# Reading an antibody interface on a BolA-like protein

The target was a BolA-like protein: MSARTDAEAEQNQITSGVTPDTLTSSLKEKLEATHVEIMDLSGGCGQMYEAIIVSPQFAKKTTLARHRLVNAALKQEIAAIHAWTPKCHTPEEWEKKKAAS

The starting binder was an antibody Fv: VH: EVQLVQSGAEVKKPGESLKISCKGSGYTFTNDVVGWVRQMPGKGLEWMGMIFPKYSYARYSPSFQGQVTISADKSITTAYLQWSSLKASDTAMYYCARNLNSSKKKKSIPWGQGTLVTVSS VL: DIVMTQTPLSSPVTLGQPASISCRSSQSSVDPRAALFFSWLQQRPGQPPRLLIYKASNRASGVPDRFSGSGAGTDFTLKISRVEAEDVGVYYCMQMYELPPTFGGGTKVEIK

In silico complex, binder last:
């Protein structure tokens, strides 16, 4: 039987356990996200994410209100990582952005 | 093997535009960021910004926001750094590099060879 | 922005002797995750920078074991146990704990 040392437990807490897949699943489930793009900027450590999030729930909301929705939906995940930067679009805004590019 | 190959040295006058390039090879270009770093003559390193090519998502250092444009063309695996109007103070060596955060799986940071830009009247 | 302060600015060293470079971060908290985002770079004369140490203490590919990194929180150290002629250059610390990433001012290592 092996037991984890205090150093291993601390290292596991530092490594977030949060992945692009877990973030995407939570966003689709909790915010009805129709499109999610996750960028891990921490070199694979799962600690620094920037995200594009497309959801109809962002309609008629300010940028601040959209961020509050995301932060509430991902409260546990965000608490486990070092940095989180969302970019929130409605499906209509996203289609316009894709057409313009 | 991973390589970043930059365009050649440039000699320009103030007010001229310029677009320099950084071509990546040996990896899936859309899977990581390409960053740009300035080194003024005899000085240290300054991070300018980066682009995530898959989404055309660029992020800038506050010091460089509005001063340059970072872009990418996925079809030719190339990132760009662009000025609309050069200043003499833009004289520097410019490097491209992949993600500056490393992990055990990425025990290196590929850097371009540098592009020297000289702006003088 | 996080300011990275390196000392010394210049380190002339006798061939075969040790060198030690310090870097301190202006961030105000002791966060064990800070080391995950801390690196050392080497820039030999006329060359682009290359990664020496990542995650504060891990040697990058191809880096000799005479280079070692240590530190946590806001204080980090690079040591070269026996300086070789090929080690001449400028050494930079770097953090990506917060964006934008920032570099120390550099330490020039030279043979005296």
């Amino acid at each position: 039987m092996s037991a984890r040392t205090d150093a291993e437990a601390e290292q596991n807490q530092i490594t977030s356990g949060v992945t692009p897949d877990t973030l995407t699943s939570s966003l689709k489930e909790k915010l009805e996200a129709t499109h999610v793009e996750i960028m891990d900027l921490s070199g694979g450590c799962g600690q620094m994410y920037e995200a594009i999030i497309v959801s109809p729930q962002f309609a008629k909301k300010t940028t601040l209100a959209r961020h509050r929705l995301v932060n509430a939906a991902l409260k546990q995940e965000i608490a486990a990582i070092h940095a989180w930067t969302p970019k929130c679009h409605t499906p209509e805004e996203w289609e316009k952005k894709k057409a313009a590019s | 093997e991973v390589q970043l190959v930059q365009s050649g040295a440039e000699v320009k006058k103030p007010g001229e535009s310029l677009k320099i390039s950084c071509k990546g090879s040996g990896y899936t270009f859309t899977n990581d960021v390409v960053g740009w770093v300035r080194q003024m003559p005899g000085k240290g390193l300054e991070w300018m910004g980066m682009i995530f090519p898959k989404y055309s998502y660029a992020r800038y250092s506050p010091s460089f926001q509005g001063q340059v444009t970072i872009s990418a063309d996925k079809s030719i695996t190339t990132a760009y750094l662009q000025w609309s109007s050069l200043k003499a103070s833009d004289t520097a060596m410019y490097y491209c590099a992949r993600n500056l955060n490393s992990s055990k799986k990425k025990k290196s940071i590929p850097w371009g060879q540098g592009t020297l830009v000289t702006v003088s009247s | 922005d996080i300011v990275m302060t390196q000392t010394p600015l210049s380190s002339p060293v006798t061939l075969g002797q040790p060198a030690s470079i310090s870097c301190r971060s202006s961030q105000s908290s002791v966060d064990p995750r800070a080391a995950l985002f801390f690196s050392w770079l080497q820039q030999r004369p006329g060359q682009p920078p290359r990664l020496l140490i990542y995650k504060a203490s891990n040697r990058a590919s191809g880096v000799p074991d005479r280079f070692s990194g240590s530190g946590a929180g806001t204080d980090f150290t690079l040591k070269i146990s026996r300086v070789e002629a090929e080690d001449v250059g400028v050494y930079y610390c770097m953090q990506m704990y917060e964006l934008p990433p920032t570099f120390g001012g550099g330490t020039k290592v030279e043979i005296k």

Numbering runs sequentially along each chain and follows no antibody convention. Binder residues are marked VH or VL, and unmarked residues belong to the target.

The site combined a strand surface (E37, M39, M48, E50, I52, K87) with loops around L41 to Q47 and I81 to H82. From CDR-H2, VH F52, VH Y55 and VH Y57 lay against the strands, and VH R59 formed a salt bridge with E50. CDR-H3 met L41 to G43, while VL reached toward C45, Q47 and H82.

All structures and outcomes were computed, and none was measured by experiment. Each round compared a variant with the incumbent, the best design up to that point.

## Round 1: VL Y97F

In this model, VL Y97F appeared to leave the binder no better or worse at binding the target. The CDR-L3 tyrosine had rested against H82 and hydrogen-bonded to it through its own backbone. Phenylalanine kept both interactions, suggesting that the hydroxyl was dispensable. The starting design remained the incumbent.

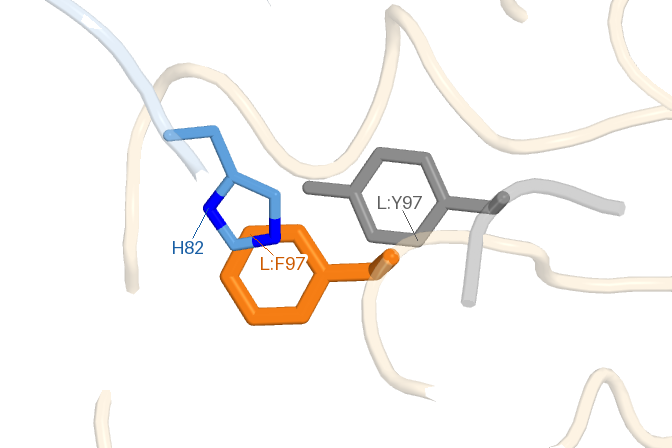
VL Y97F beside H82, with the old side chain in gray, the new one in orange and the target in blue. In every panel, a dashed line is a polar contact in that particular model; the text follows the consensus of the predictions, so the two can differ.

## Round 2: VL N58S

Against the incumbent, the VL N58S variant tied on predicted affinity. Neither side chain at this CDR-L2 position made a lasting target contact. The pose nevertheless shifted, parting VH Y55 from I52 and VH Y57 from K87, and breaking the hydrogen bond from VH N101 to the L41 backbone. The contacts did not explain why these losses were tolerated. The mutation was not kept.

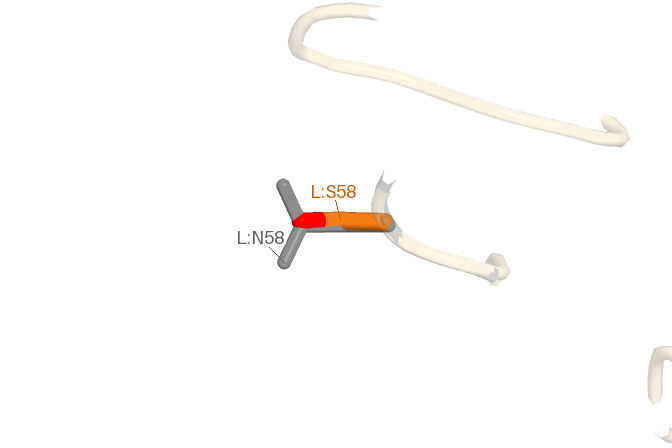
VL N58S, with the old binder laid onto the new pose and no target residue near enough to draw.

## Round 3: VH Y57I, VH R59N, VH N99V

Together, VH Y57I, VH R59N and VH N99V tended to worsen predicted binding greatly. They removed the aromatic ring beside K87, the charge paired with E50, and a CDR-H3 amide that grazed D40 and L41. The variant could not be placed reliably on the target. Losing the salt bridge was a plausible cost, but no single mutation could be blamed, and all were discarded.

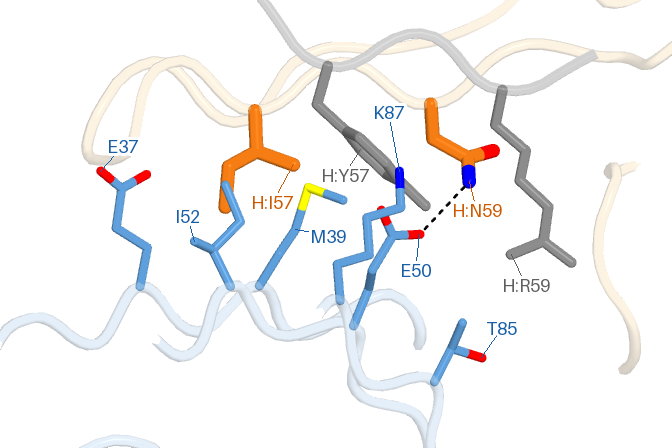
VH Y57I and VH R59N with target residues including M39, E50, I52 and K87.

## Round 4: VH N101L

As modelled, VH N101L left the binder about as good at binding as before. The CDR-H3 asparagine had touched S42 and hydrogen-bonded to the L41 backbone. Leucine, lacking a polar side chain, leaned on L41 instead. In the shifted pose, VH Y55 left I52 and gained a hydrogen bond to the I38 backbone, while VH Y57 left K87 and VH S103 left G43. Gains and losses may have balanced, and the incumbent stayed.

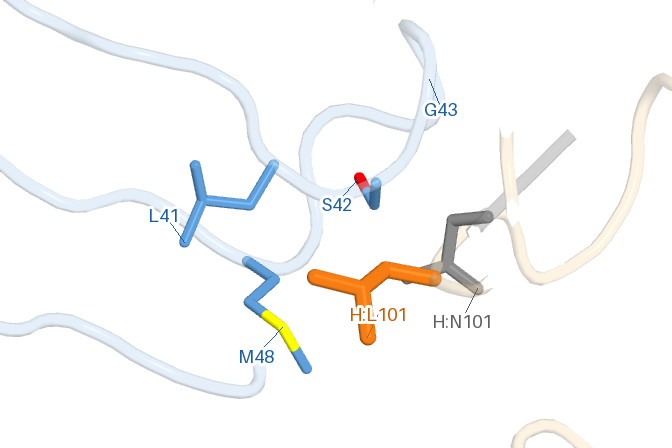
VH N101L with L41, S42, G43 and M48.

## Round 5: VH F52A, VH S102Y, VL P101I

The variant carrying VH F52A, VH S102Y and VL P101I tied with the incumbent on computed affinity. VH F52 had lain against M39, whereas the small alanine only brushed L41. In CDR-H3, VH position 102 exchanged a faint contact with G43 for faint ones with L41 and S42. VL position 101, in CDR-L3, had no stable contact either way.

The pose moved: VH Y55 traded E37 and I52 for a hydrogen bond to the D40 backbone, and VH Y57 traded K87 for L41. This rearrangement may have compensated for the missing ring. None of the mutations was retained.

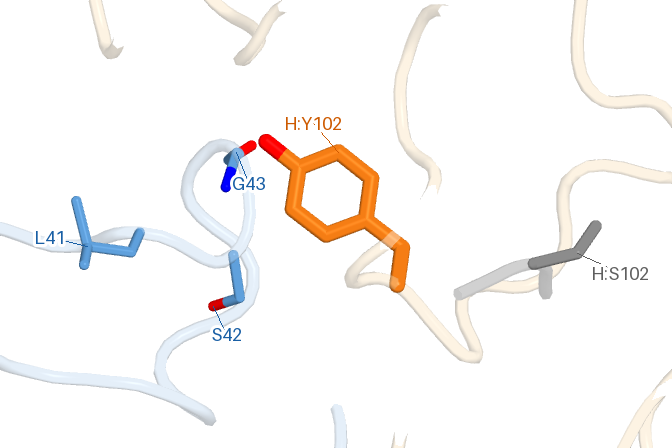
VH S102Y near L41, S42 and G43, with the old binder laid onto the new pose.

## Round 6: VH Y57L

VH Y57L tended to worsen modelled binding. The CDR-H2 tyrosine had rested on K87, and the leucine variant gave no dependable pose. Leucine is hydrophobic but offers neither a flat ring nor a hydroxyl, so one or both probably mattered. The K87 contact alone was an incomplete explanation, since earlier variants had lost it and still tied. Tyrosine stayed.

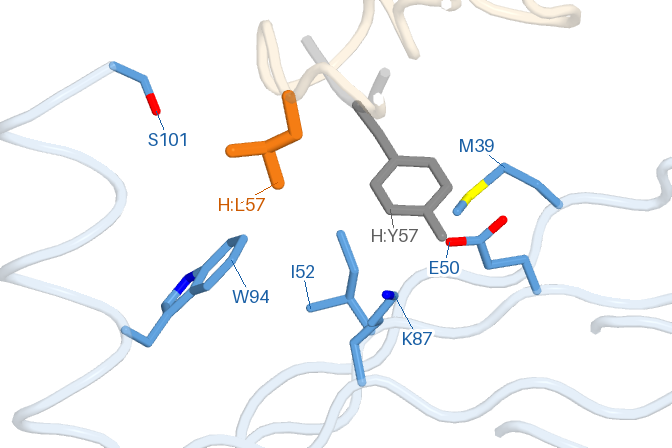
VH Y57L with target residues including M39, E50, I52 and K87.

## Round 7: VH F52Y, VH Y57P, VL P32L

In this model, VH F52Y, VH Y57P and VL P32L appeared to leave the binder worse at binding the target. The original residues had met M39, K87 and, marginally, I14, respectively. Their replacements' contacts were unknown because the pose was uncertain. Proline removed the VH Y57 ring and could have distorted CDR-H2, although the other mutations may also have contributed. The set was dropped.

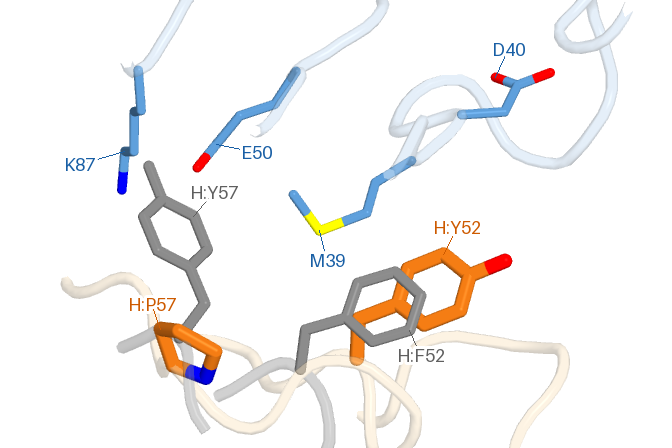
VH Y57P and VH F52Y with M39, D40, E50 and K87.

## Round 8: VL L99S

Against the incumbent, the VL L99S variant lost on predicted affinity. This CDR-L3 leucine had no persistent target contact, and the serine variant had no trustworthy pose, so contacts did not account for the result. A small polar residue may have left a hydrophobic space unfilled. Leucine was retained.

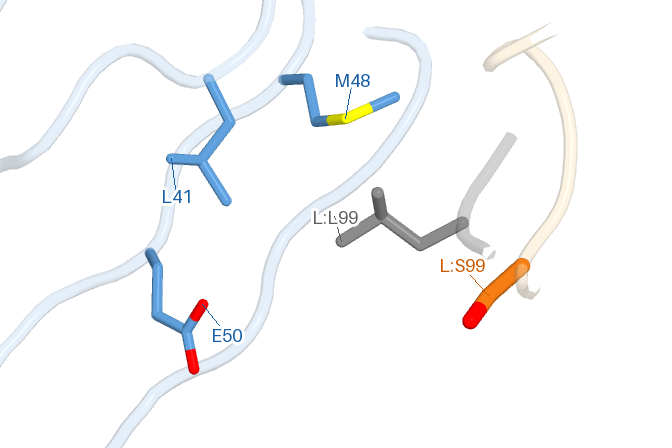
VL L99S with L41, M48 and E50.

## Round 9: VL L99G

VL L99G tended to worsen computed binding. Again there was no steady contact to lose and no reliable new pose to inspect. Glycine adds flexibility, but what it shared with serine was the loss of nonpolar bulk, making that the simpler inference. The starting design was still the incumbent.

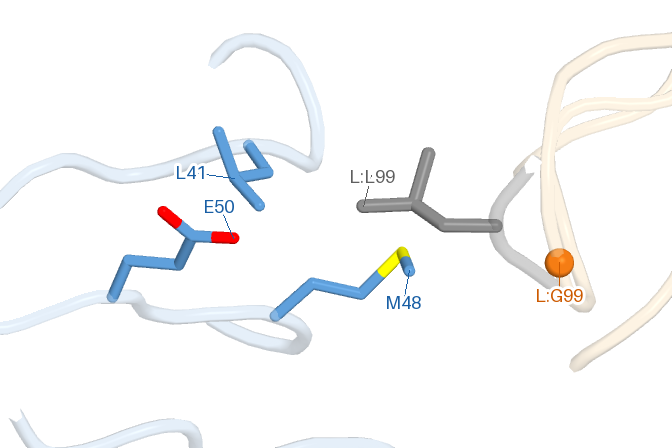
VL L99G with L41, M48 and E50.

## Round 10: VH M50W, VH Y57K, VH S103Q

As modelled, VH M50W, VH Y57K and VH S103Q left the binder worse at binding. Previously, VH M50 had grazed L41, VH Y57 had met K87 and VH S103 had met G43. No convincing pose emerged for the variant. Lysine might have been repelled by K87, and the other, enlarged side chains might have crowded the target loop, but these effects could not be separated. None of the mutations went forward.

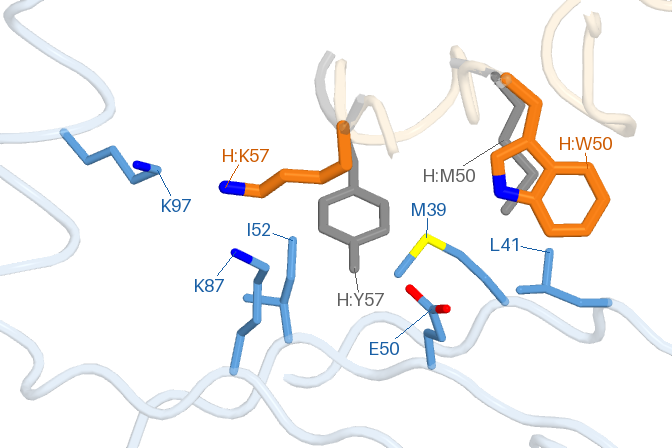
VH Y57K and VH M50W laid onto the earlier pose, with target residues including M39, L41, E50 and K87.

## Round 11: VH N101H

Against the incumbent, the VH N101H variant won on predicted affinity. Histidine kept the S42 contact, hydrogen-bonded to the backbone of S42 in place of L41, and also reached C45. Its polar ring could both bond and pack, which may have suited this loop better than leucine did. As the pose shifted, VH N99 settled against G43, while VH Y55 left I52 and VL F37 left S42. This variant became the incumbent.

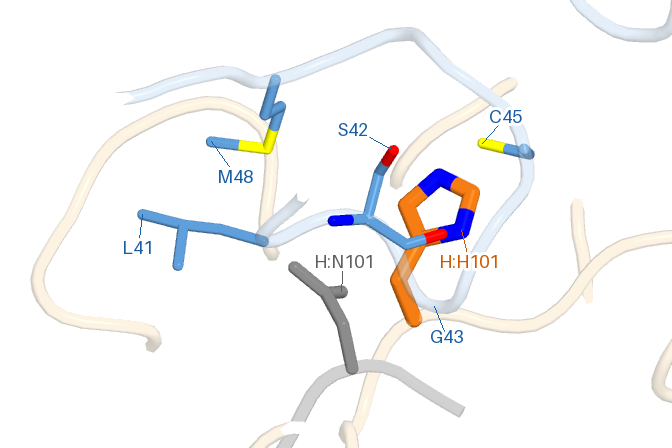
VH N101H with L41, S42, G43, C45 and M48.

## Round 12: VH Y55T

VH Y55T tended to worsen predicted binding sharply. In the incumbent, this CDR-H2 tyrosine lay across E37 and M39, whereas the threonine variant could not be positioned with confidence. A short, branched side chain probably could not cover the same stretch of strand. The mutation was rejected.

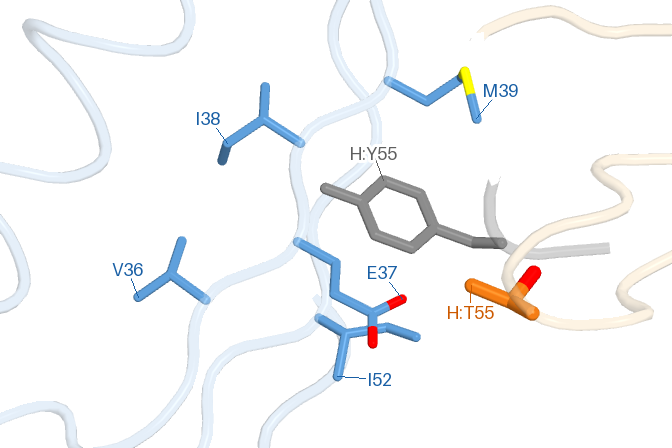
VH Y55T with V36, E37, I38, M39 and I52.

## Round 13: VL R33K

In this model, VL R33K appeared to leave binding about where it was. The CDR-L1 arginine had hydrogen-bonded to the I81 backbone, while lysine only skimmed I81 and H82. With the positive charge preserved, that bond seemed to matter little. The incumbent kept its arginine.

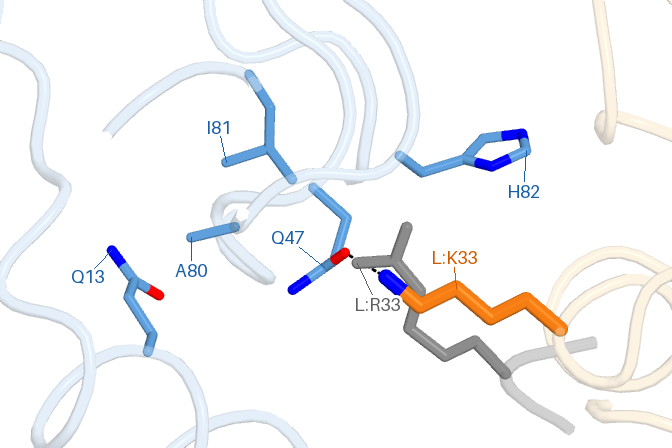
VL R33K with Q13, Q47, A80, I81 and H82.

## Round 14: VH L100R, VH H101N, VL R33K

The variant combining VH L100R, VH H101N and VL R33K beat the incumbent on computed affinity. VH position 100, in CDR-H3, had no stable target contact before or after. The restored VH N101 gave up histidine's hold on S42 and C45 and only brushed G43 and G44. VL K33 replaced arginine's bond to I81 with hydrogen bonds to Q47 and the A80 backbone.

The pose also shifted, bringing VH F52 against D40 and L41 and letting VH N99 hydrogen-bond to the G43 backbone. Lysine alone had tied, and histidine had earlier beaten asparagine, so the gain may have come from VH L100R or from the combination. No variant separated these possibilities, and all three mutations were carried forward.

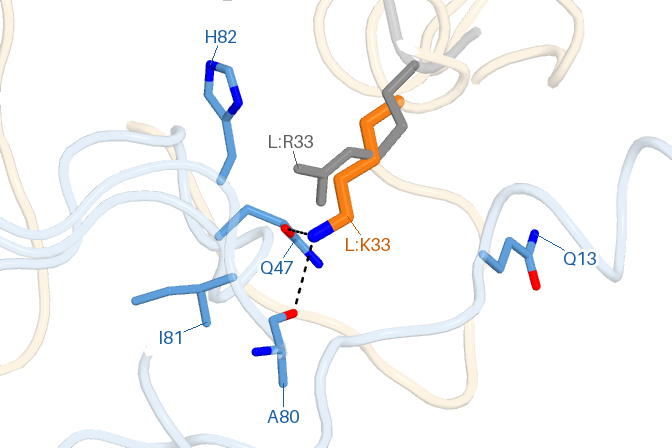
VL R33K with Q13, Q47, A80, I81 and H82.

## Round 15: VH V33A

VH V33A tended to improve predicted binding. Neither residue at this CDR-H1 position held a steady target contact, so the effect was presumably indirect. In the shifted pose, VH N99 lost its bond and packing with G43, while VH N101 gained a backbone-to-backbone hydrogen bond with that glycine. The smaller side chain may have given CDR-H3 room to settle. The mutation was kept.

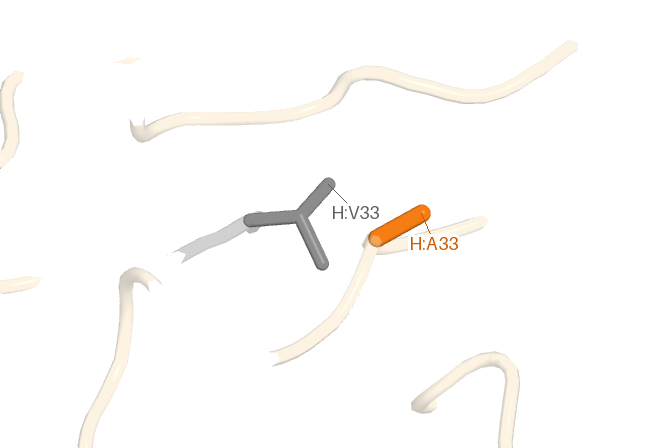
VH V33A, with no target residue near enough to draw.

## The resulting design

The best design overall came from round 15: VH: EVQLVQSGAEVKKPGESLKISCKGSGYTFTNDAVGWVRQMPGKGLEWMGMIFPKYSYARYSPSFQGQVTISADKSITTAYLQWSSLKASDTAMYYCARNRNSSKKKKSIPWGQGTLVTVSS VL: DIVMTQTPLSSPVTLGQPASISCRSSQSSVDPKAALFFSWLQQRPGQPPRLLIYKASNRASGVPDRFSGSGAGTDFTLKISRVEAEDVGVYYCMQMYELPPTFGGGTKVEIK

It differed from the start by VH V33A, VH L100R and VL R33K. It was predicted to bind far better, although confidence in its modelled interface was only moderate.

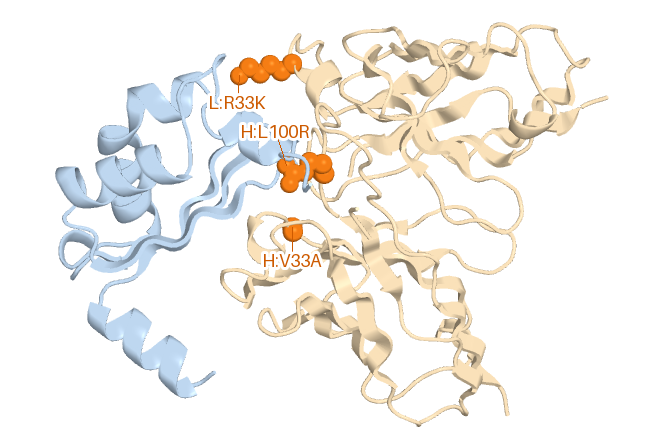
The whole final complex, with the target pale blue, the binder pale orange and the side chains that differ from the start as orange spheres.

## What the target wanted from a binder

On the strands, the predictions favored aromatic side chains from CDR-H2. VH Y55 covered E37 and M39, while VH Y57 lay against M39, E50 and I52 and hydrogen-bonded to E50 and K87. VH R59 supplied a positive partner for E50, though it was never tested alone. Around L41, the final model placed nonpolar bulk from VH M50, VH F52 and VL L99, offering a possible reason for that leucine's importance.

At the loops, the predictions favored a polar residue at VH position 101 that could bond to the target backbone, with a small alanine at VH position 33. VL K33 bonded to Q47 and was favored in combination with VH R100 and VH N101. The rings of VL F37 and VL Y97 met H82, and phenylalanine served about equally well at VL position 97.

The predictions argued against shortening VH Y55 to threonine, replacing VH Y57 with a nonaromatic residue, or shrinking VL L99 to serine or glycine.